Designing a minibinder against heat shock protein 15

The binder covers a surface of heat shock protein 15, from Pseudomonadota, where a leucine-rich loop lies beside a helix and a strand. This patch offers nonpolar side chains for packing and backbone groups for hydrogen bonding.

Target sequence: MAPRPDTTPAEPAGAVRADVWLWAARFFKTRSLAKRAIAGGKVGVNGGPCKPARMLHAGDRLEVSRGEERFEIEVLLLAEQRGPASVAQTLYRESAESRAAREAARQQRRLAGAVPAPSSRPDKHARRELMRLKERN

Starting binder, 63 residues: MSFRELMEHPDFQRELRELRERYGDEKVRAGIELFRELFRQGMPEGYPASIIIAAFINFVEAQ

Modelled complex:
Amino acid sequence: MAPRPDTTPAEPAGAVRADVWLWAARFFKTRSLAKRAIAGGKVGVNGGPCKPARMLHAGDRLEVSRGEERFEIEVLLLAEQRGPASVAQTLYRESAESRAAREAARQQRRLAGAVPAPSSRPDKHARRELMRLKERN
Amino acid sequence: MSFRELMEHPDFQRELRELRERYGDEKVRAGIELFRELFRQGMPEGYPASIIIAAFINFVEAQ
Repeated sequence: MAPRPDTTPAEPAGAVRADVWLWAARFFKTRSLAKRAIAGGKVGVNGGPCKPARMLHAGDRLEVSRGEERFEIEVLLLAEQRGPASVAQTLYRESAESRAAREAARQQRRLAGAVPAPSSRPDKHARRELMRLKERN
Repeated sequence: MSFRELMEHPDFQRELRELRERYGDEKVRAGIELFRELFRQGMPEGYPASIIIAAFINFVEAQ
């Protein structure tokens, strides 16, 4: 009992490198920043690690850390070019859980920010990690 | 699928009606024009209708 032969396979329109797609979706301002973020462990794919050359497909789930924010998104469409923000909005959707977690984190930062930050910088270890992350954004 | 097939798709027509009621004609019209151009560029080529419709809904809701 074979399926009908005219069943179209659910193949994506191809695949796009993770660093290219993240740049096209406007998570990072340049491809180089996206590559560095992936190499720095700021991007996961389907619950696992990601390399910059990792090929993404529609339906892949990404975890993206950018600055102090963490996004959980699903890839909807693939793009190899960075277009306007309106096009970028068509490329993914964020989970309700991710949105709620980001709102909770903003509230916590707001409460912590009620005390002025010390005039001194964070310790050198924490600052180096922050500088690498911000450079990749 | 083609842009014409999307515009004729029953599930998409239902979603357009609901989006117009919630967000107004202008936002839906903007989405239709954006997706017409995306199809002209071949960008949604090879995706199932459910994915294309989800991307459209997400665009309108993000306006």

Initially, binder helix 3 rests against the target's helix, a binder loop meets the target's Leu77 and Leu78, and binder helix 4 spans the patch. All structures and binding changes here come from a computer model that judges predicted interfaces, not from measurement. Each trial mutates the template, the best design so far.

Trial 1. What happens with tyrosine in place of Phe35 and histidine in place of Ala55? Prediction: Computed binding goes down sharply. In the template, Phe35 in helix 3 touches target Thr90, while Ala55 in helix 4 nestles against target Leu76, Leu77 and Thr90. Both replacements add bulk and polarity, and the variant cannot be placed reliably.

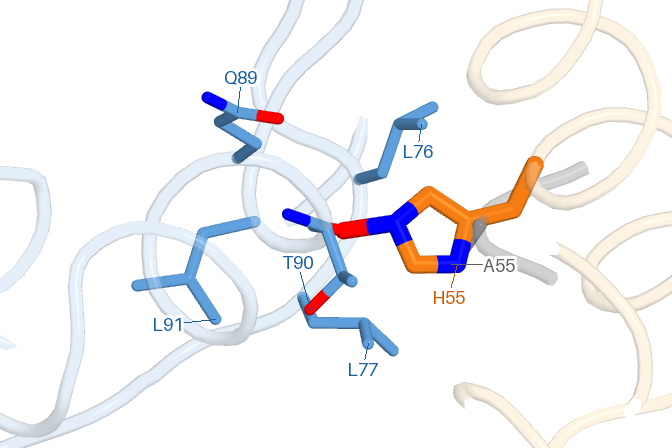
Histidine in place of Ala55, with the old side chain gray, the new one orange, and target residues including Leu76, Leu77 and Thr90 blue. Here and below, any dashes link polar atoms that lie close in one sampled model; only those that persist from model to model count as bonds in the text.

Trial 2. What about leucine in place of Ala55 and methionine in place of Phe59? Prediction: This is expected to be a much weaker binder. The template's Phe59, in helix 4, lies against target Ser86 and Thr90. Both replacements are nonpolar, yet no convincing complex emerges, suggesting that shape matters here.

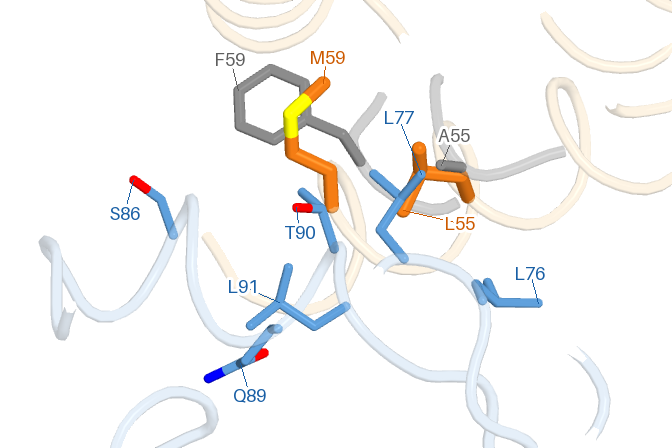
Leucine and methionine in place of Ala55 and Phe59, near target Leu77, Ser86 and Thr90.

Trial 3. How do valine in place of Ala55 and tyrosine in place of Asn58 fare? Prediction: They are expected to reduce affinity greatly. The template's Asn58, in helix 4, hydrogen-bonds to the backbone of target Gln89 and Tyr92 and touches Arg93. The new contacts are uncertain, but either larger residue could crowd the helix away.

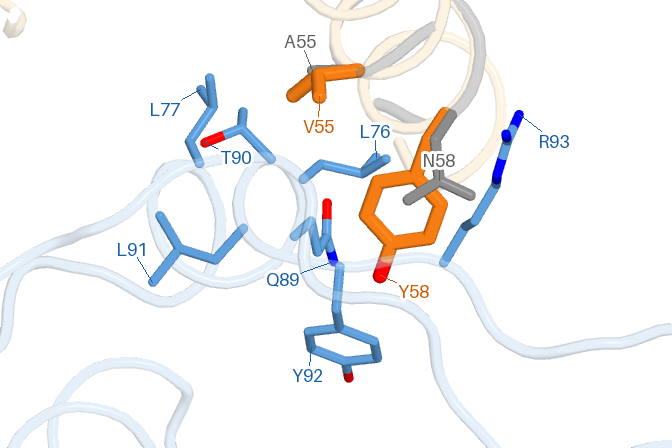
Valine and tyrosine in place of Ala55 and Asn58, overlaid near target Leu76, Thr90 and Tyr92.

Trial 4. What follows from proline in place of Ala55 and tyrosine in place of Ala62? Prediction: Computed binding goes down. The template's Ala62, late in helix 4, only grazes target Gln89. With no dependable model of the complex, a proline-distorted helix and an awkward tyrosine both remain possible causes.

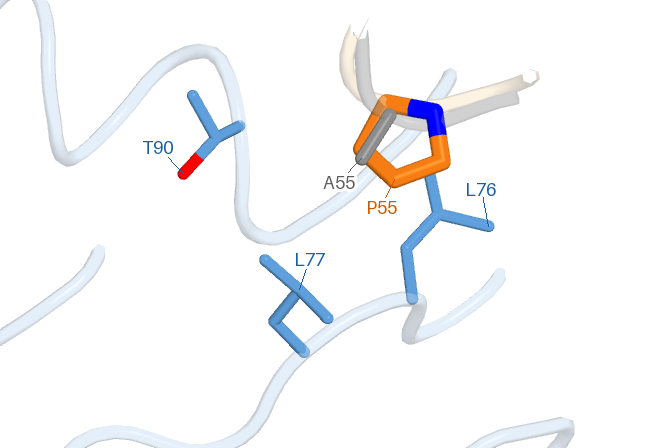
Proline in place of Ala55, overlaid near target Leu76, Leu77 and Thr90.

Trial 5. What does tyrosine in place of Ala55 do alone? Prediction: A far weaker binder is expected. Alanine's fit against target Leu76, Leu77 and Thr90 gives way to an uncertain arrangement. This isolates position 55 and suggests that a space suited to a methyl group cannot take a ring.

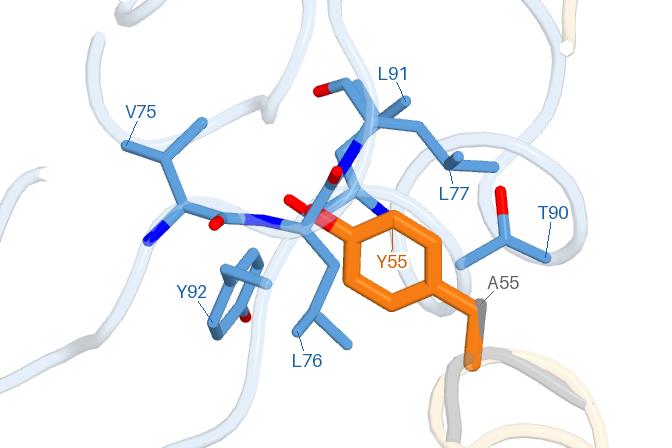
Tyrosine in place of Ala55, overlaid near target Leu76, Leu77 and Thr90.

Trial 6. What about proline in place of Lys27 and leucine in place of Pro44? Prediction: Computed binding goes up, and both mutations enter the template. Unlike Pro44, the new loop leucine reaches target Leu77, while position 27 in helix 3 makes no lasting contact either way. The leucine pairing plausibly outweighs the lost contacts of binder Met43, Ile51 and Ala55 with target Val87, Leu76 and Thr90, respectively, though Pro27 may contribute.

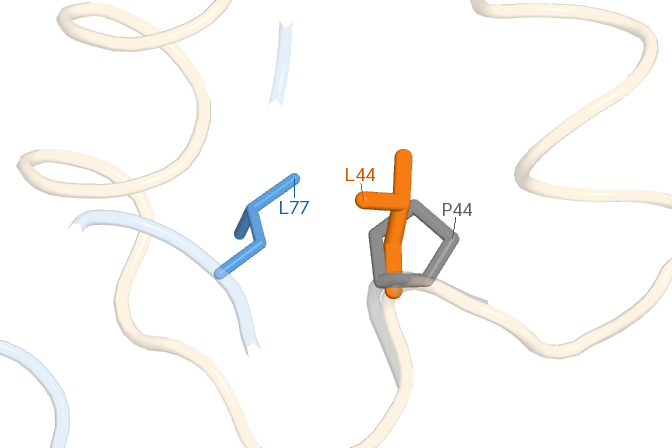
Leucine in place of Pro44, beside target Leu77.

Trial 7. How do leucine in place of Tyr47 and arginine in place of Asn58 fare? Prediction: The pair is expected to reduce affinity markedly. In the template's loop, Tyr47 leans on target Leu77 and hydrogen-bonds to the backbone of Leu78. The mutations may disturb both this anchor and the one at Asn58, and the variant has no clear placement.

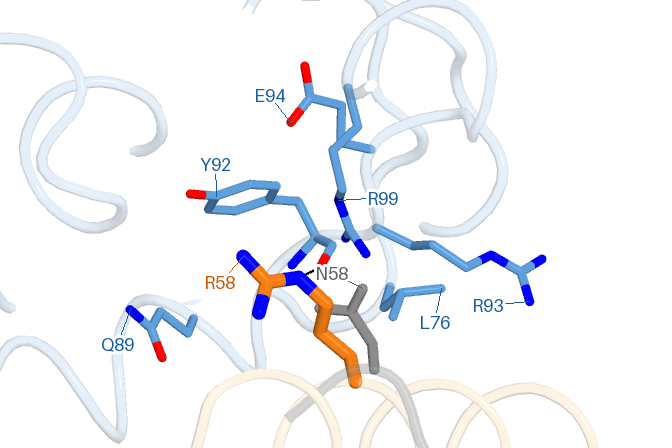
Arginine in place of Asn58, near target Gln89, Tyr92 and Arg93.

Trial 8. What happens with glutamate in place of Arg14 and arginine in place of Asn58? Prediction: This is expected to be a weaker binder. Position 14, in helix 2, stays off the interface. Binder Arg58 keeps the contacts with target Tyr92 and Arg93 but loses the Gln89 hydrogen bond and approaches target Arg99. Repulsion may outweigh the contacts that binder Ala55 and Ala62 gain.

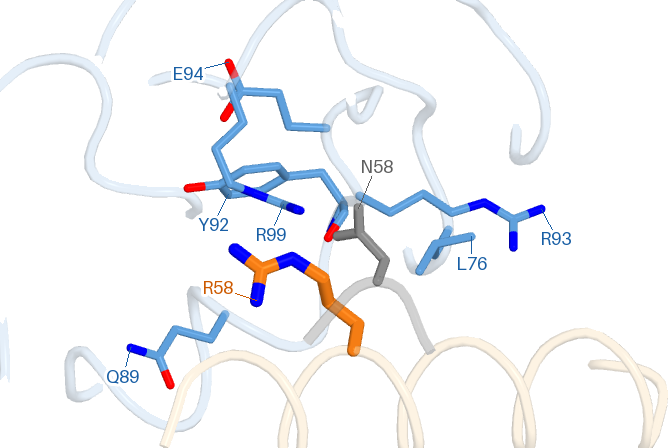
Arginine in place of Asn58, near target Tyr92, Arg93 and Arg99.

Trial 9. What follows from valine in place of Leu44 and threonine in place of Ala55? Prediction: Computed binding goes down steeply. Both still touch target Leu77, and binder Met43 and Tyr47 gain contacts, but Phe59 leaves target Ser86 and Thr90. Branched threonine may shift helix 4, though the shorter valine could also matter.

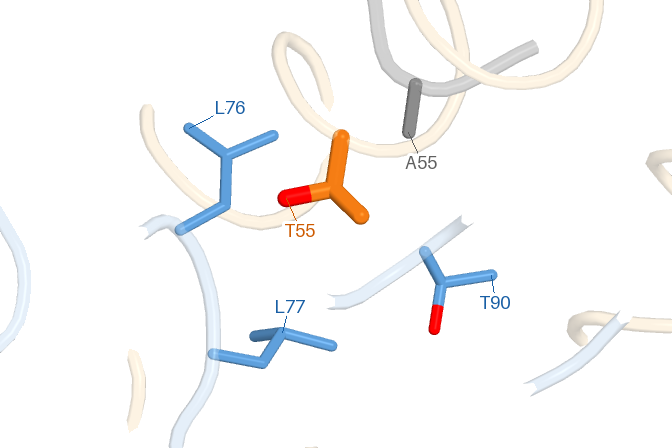
Threonine in place of Ala55, near target Leu76, Leu77 and Thr90.

Trial 10. What does methionine in place of Leu34 do? Prediction: It is expected to reduce affinity greatly. The template's Leu34, in helix 3, rests on target Ser86, whereas methionine's contacts cannot be established. That does not explain so large an effect from a conservative mutation.

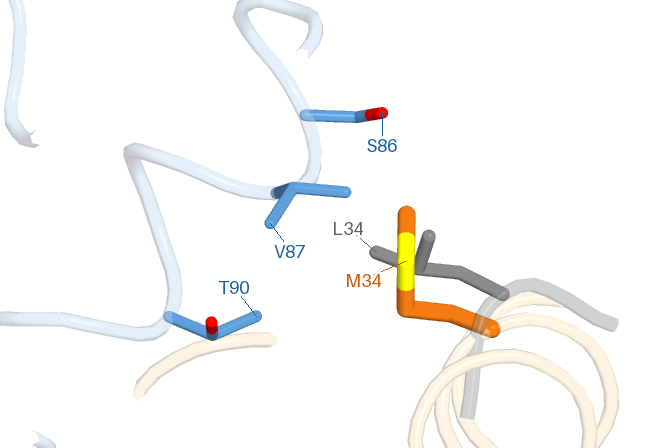
Methionine in place of Leu34, near target Ser86, Val87 and Thr90.

Trial 11. What about proline in place of Asn58? Prediction: Computed binding goes up sharply, making this the template. Proline gives up asparagine's hydrogen bonds and only brushes the target. Binder Ala54 and Ala55 now reach target Leu76, and Ala55 regains Thr90, while binder Leu38 and Phe59 loosen from target Val87 and Thr90. A compact residue may let helix 4 settle closer.

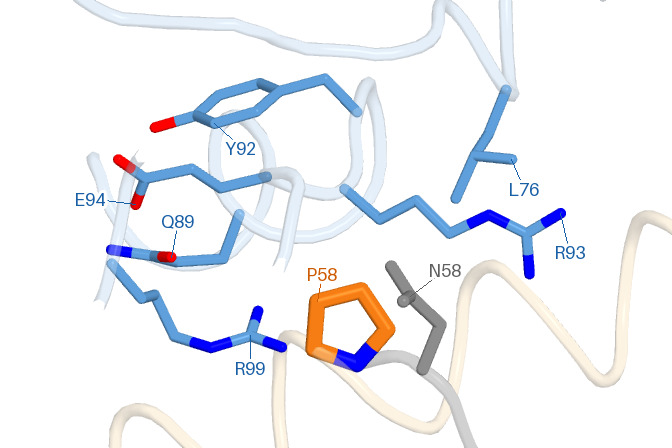
Proline in place of Asn58, near target Leu76, Gln89, Tyr92 and Arg93.

Trial 12. How do isoleucine in place of Glu45 and arginine in place of Ala54 fare? Prediction: A much weaker binder is expected. In the template, loop residue Glu45 skims target Glu11, and Ala54 in helix 4 sits against target Leu76. The variant's placement is unreliable, but a long, charged arginine probably suits that nonpolar spot poorly.

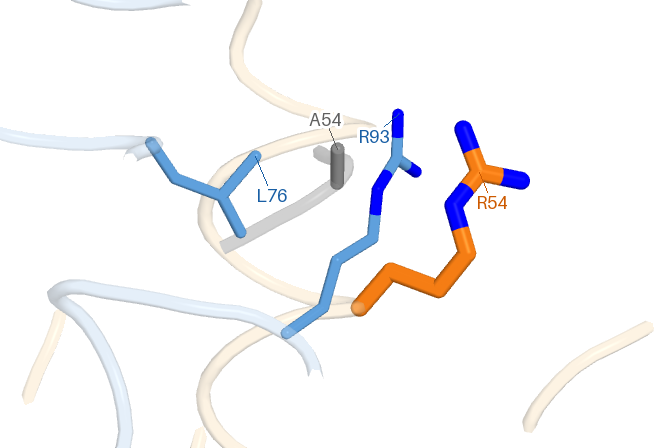
Arginine in place of Ala54, overlaid near target Leu76 and Arg93.

Trial 13. What happens with arginine in place of Glu21 and serine in place of Pro58? Prediction: They are expected to enhance affinity, and both join the template. Serine restores hydrogen bonds to the backbone of target Gln89 and Tyr92 and packing against Arg93, while binder Ile51 regains target Leu76. Serine may offer small size without proline's helix strain. Position 21, in helix 2, has no lasting target contact, but its share is untested.

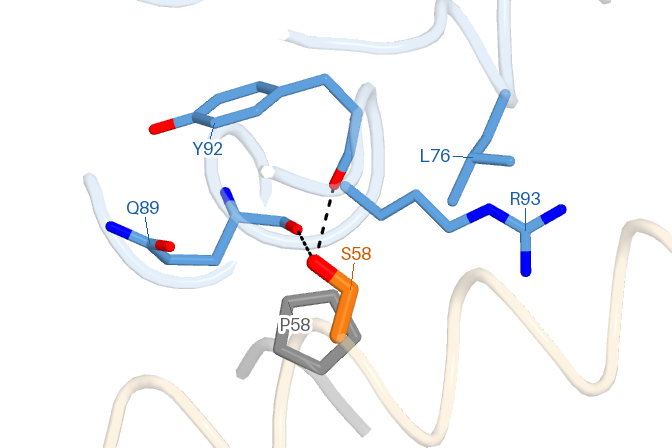
Serine in place of Pro58, near target Gln89, Tyr92 and Arg93.

Trial 14. What follows from glutamate in place of Leu38 and isoleucine in place of Glu45? Prediction: Computed binding goes down a long way. The template's Leu38, in helix 3, lightly touches target Val87 and Thr90, and its Glu45 grazes target Ala13. No trustworthy complex results, so the cause is unclear, though partly burying a charge at 38 could be costly.

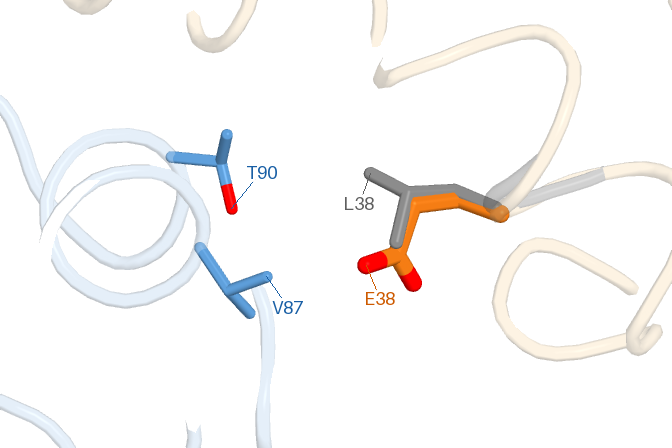
Glutamate in place of Leu38, overlaid near target Val87 and Thr90.

Trial 15. What about alanine in place of Ile53 and arginine in place of Ser58? Prediction: This is expected to be a far weaker binder. Arginine lies against target Tyr92 and Arg93 and keeps the Tyr92 hydrogen bond, but again lacks the one to Gln89. Position 53, in helix 4, stays off the target, so trimming it may instead loosen the binder's own fold.

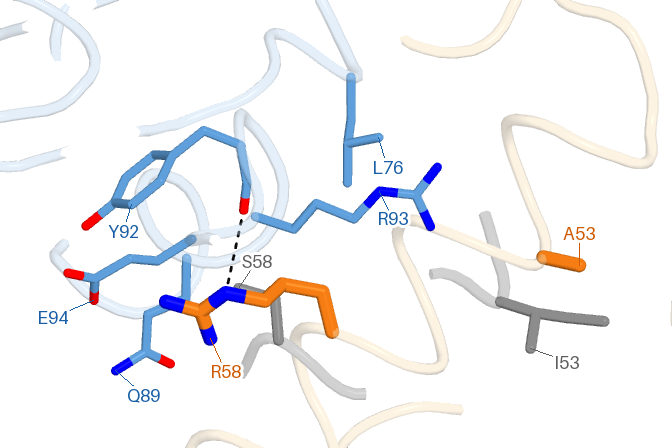
Alanine and arginine in place of Ile53 and Ser58, with target Gln89, Tyr92 and Arg93.

Trial 16. What does alanine in place of Ser58 do? Prediction: Computed binding is about unchanged, and the template keeps serine. Alanine retains the contact with target Arg93 without serine's hydrogen bonds, and binder Phe59 regains target Thr90. Small size therefore seems more important here than hydrogen bonding.

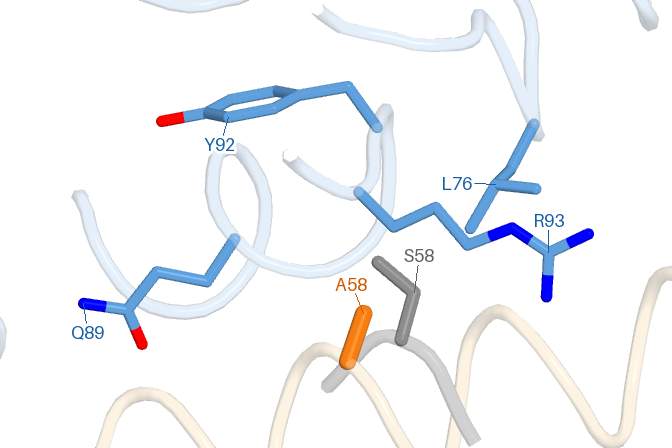
Alanine in place of Ser58, near target Gln89, Tyr92 and Arg93.

Trial 17. How does alanine in place of Leu44 fare? Prediction: It is expected to reduce affinity severely. The template's leucine covers target Leu77, and without it the binder cannot be positioned with confidence. Alanine is probably too short to bridge the gap, which supports a role for leucine in trial 6.

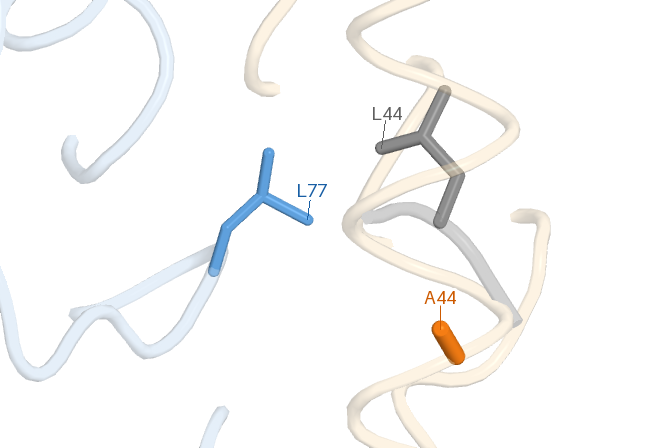
Alanine in place of Leu44, overlaid beside target Leu77.

Trial 18. What happens with lysine in place of Ile51? Prediction: Computed binding goes down sharply. This helix 4 position trades packing against target Leu76 for a contact with target Ala58 and a salt bridge to target Glu74. The ion pair apparently cannot repay the lost nonpolar contact.

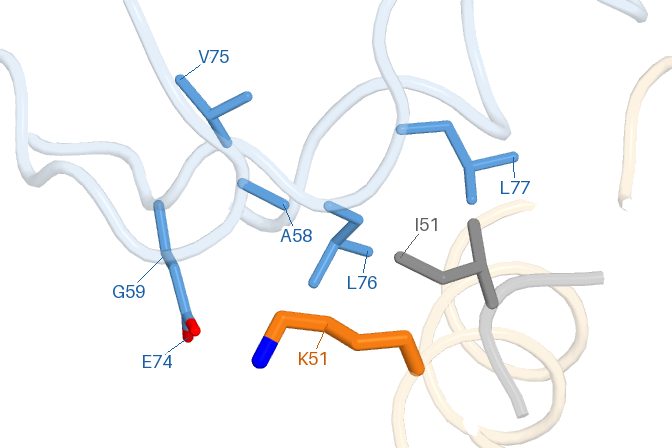
Lysine in place of Ile51, near target Ala58, Glu74 and Leu76.

The best design is the template from trial 13, which carries Arg21, Pro27, Leu44 and Ser58. It has a confidently predicted interface and is expected to be a much stronger binder than the starting design.

Final sequence: MSFRELMEHPDFQRELRELRRRYGDEPVRAGIELFRELFRQGMLEGYPASIIIAAFISFVEAQ

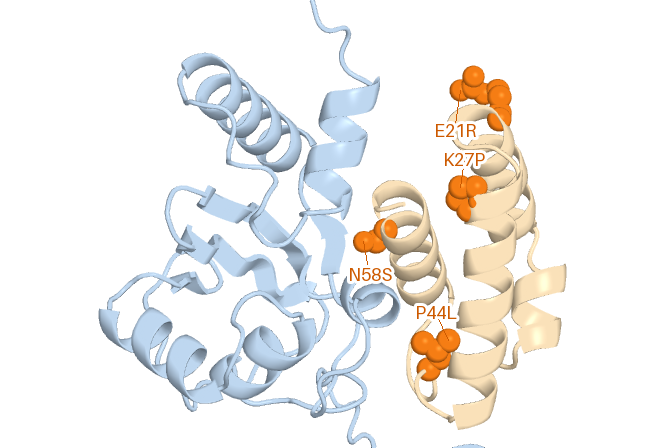
The whole final complex, with the target pale blue, the binder pale orange, and side chains that differ from the start as orange spheres.

Against this target, the predictions favor nonpolar cover for its leucines: binder Leu44 and Tyr47 on target Leu77, and binder Ile51 on target Leu76, with Tyr47 also hydrogen-bonding to the target's backbone at Leu78. They favor small residues along helix 4, with alanine at 54 and 55 and serine or alanine at 58. The binder's hydrophobic Leu34, Phe35 and Phe59 cover target Ser86 and Thr90, and its Ala62 meets target Gln89.

The predictions argue against enlarging binder position 55, shortening 44, or placing lysine at 51 or methionine at 34. Bulky residues at 54 or 58 and a charge at 38 also look unfavorable, although that evidence comes only from paired mutations.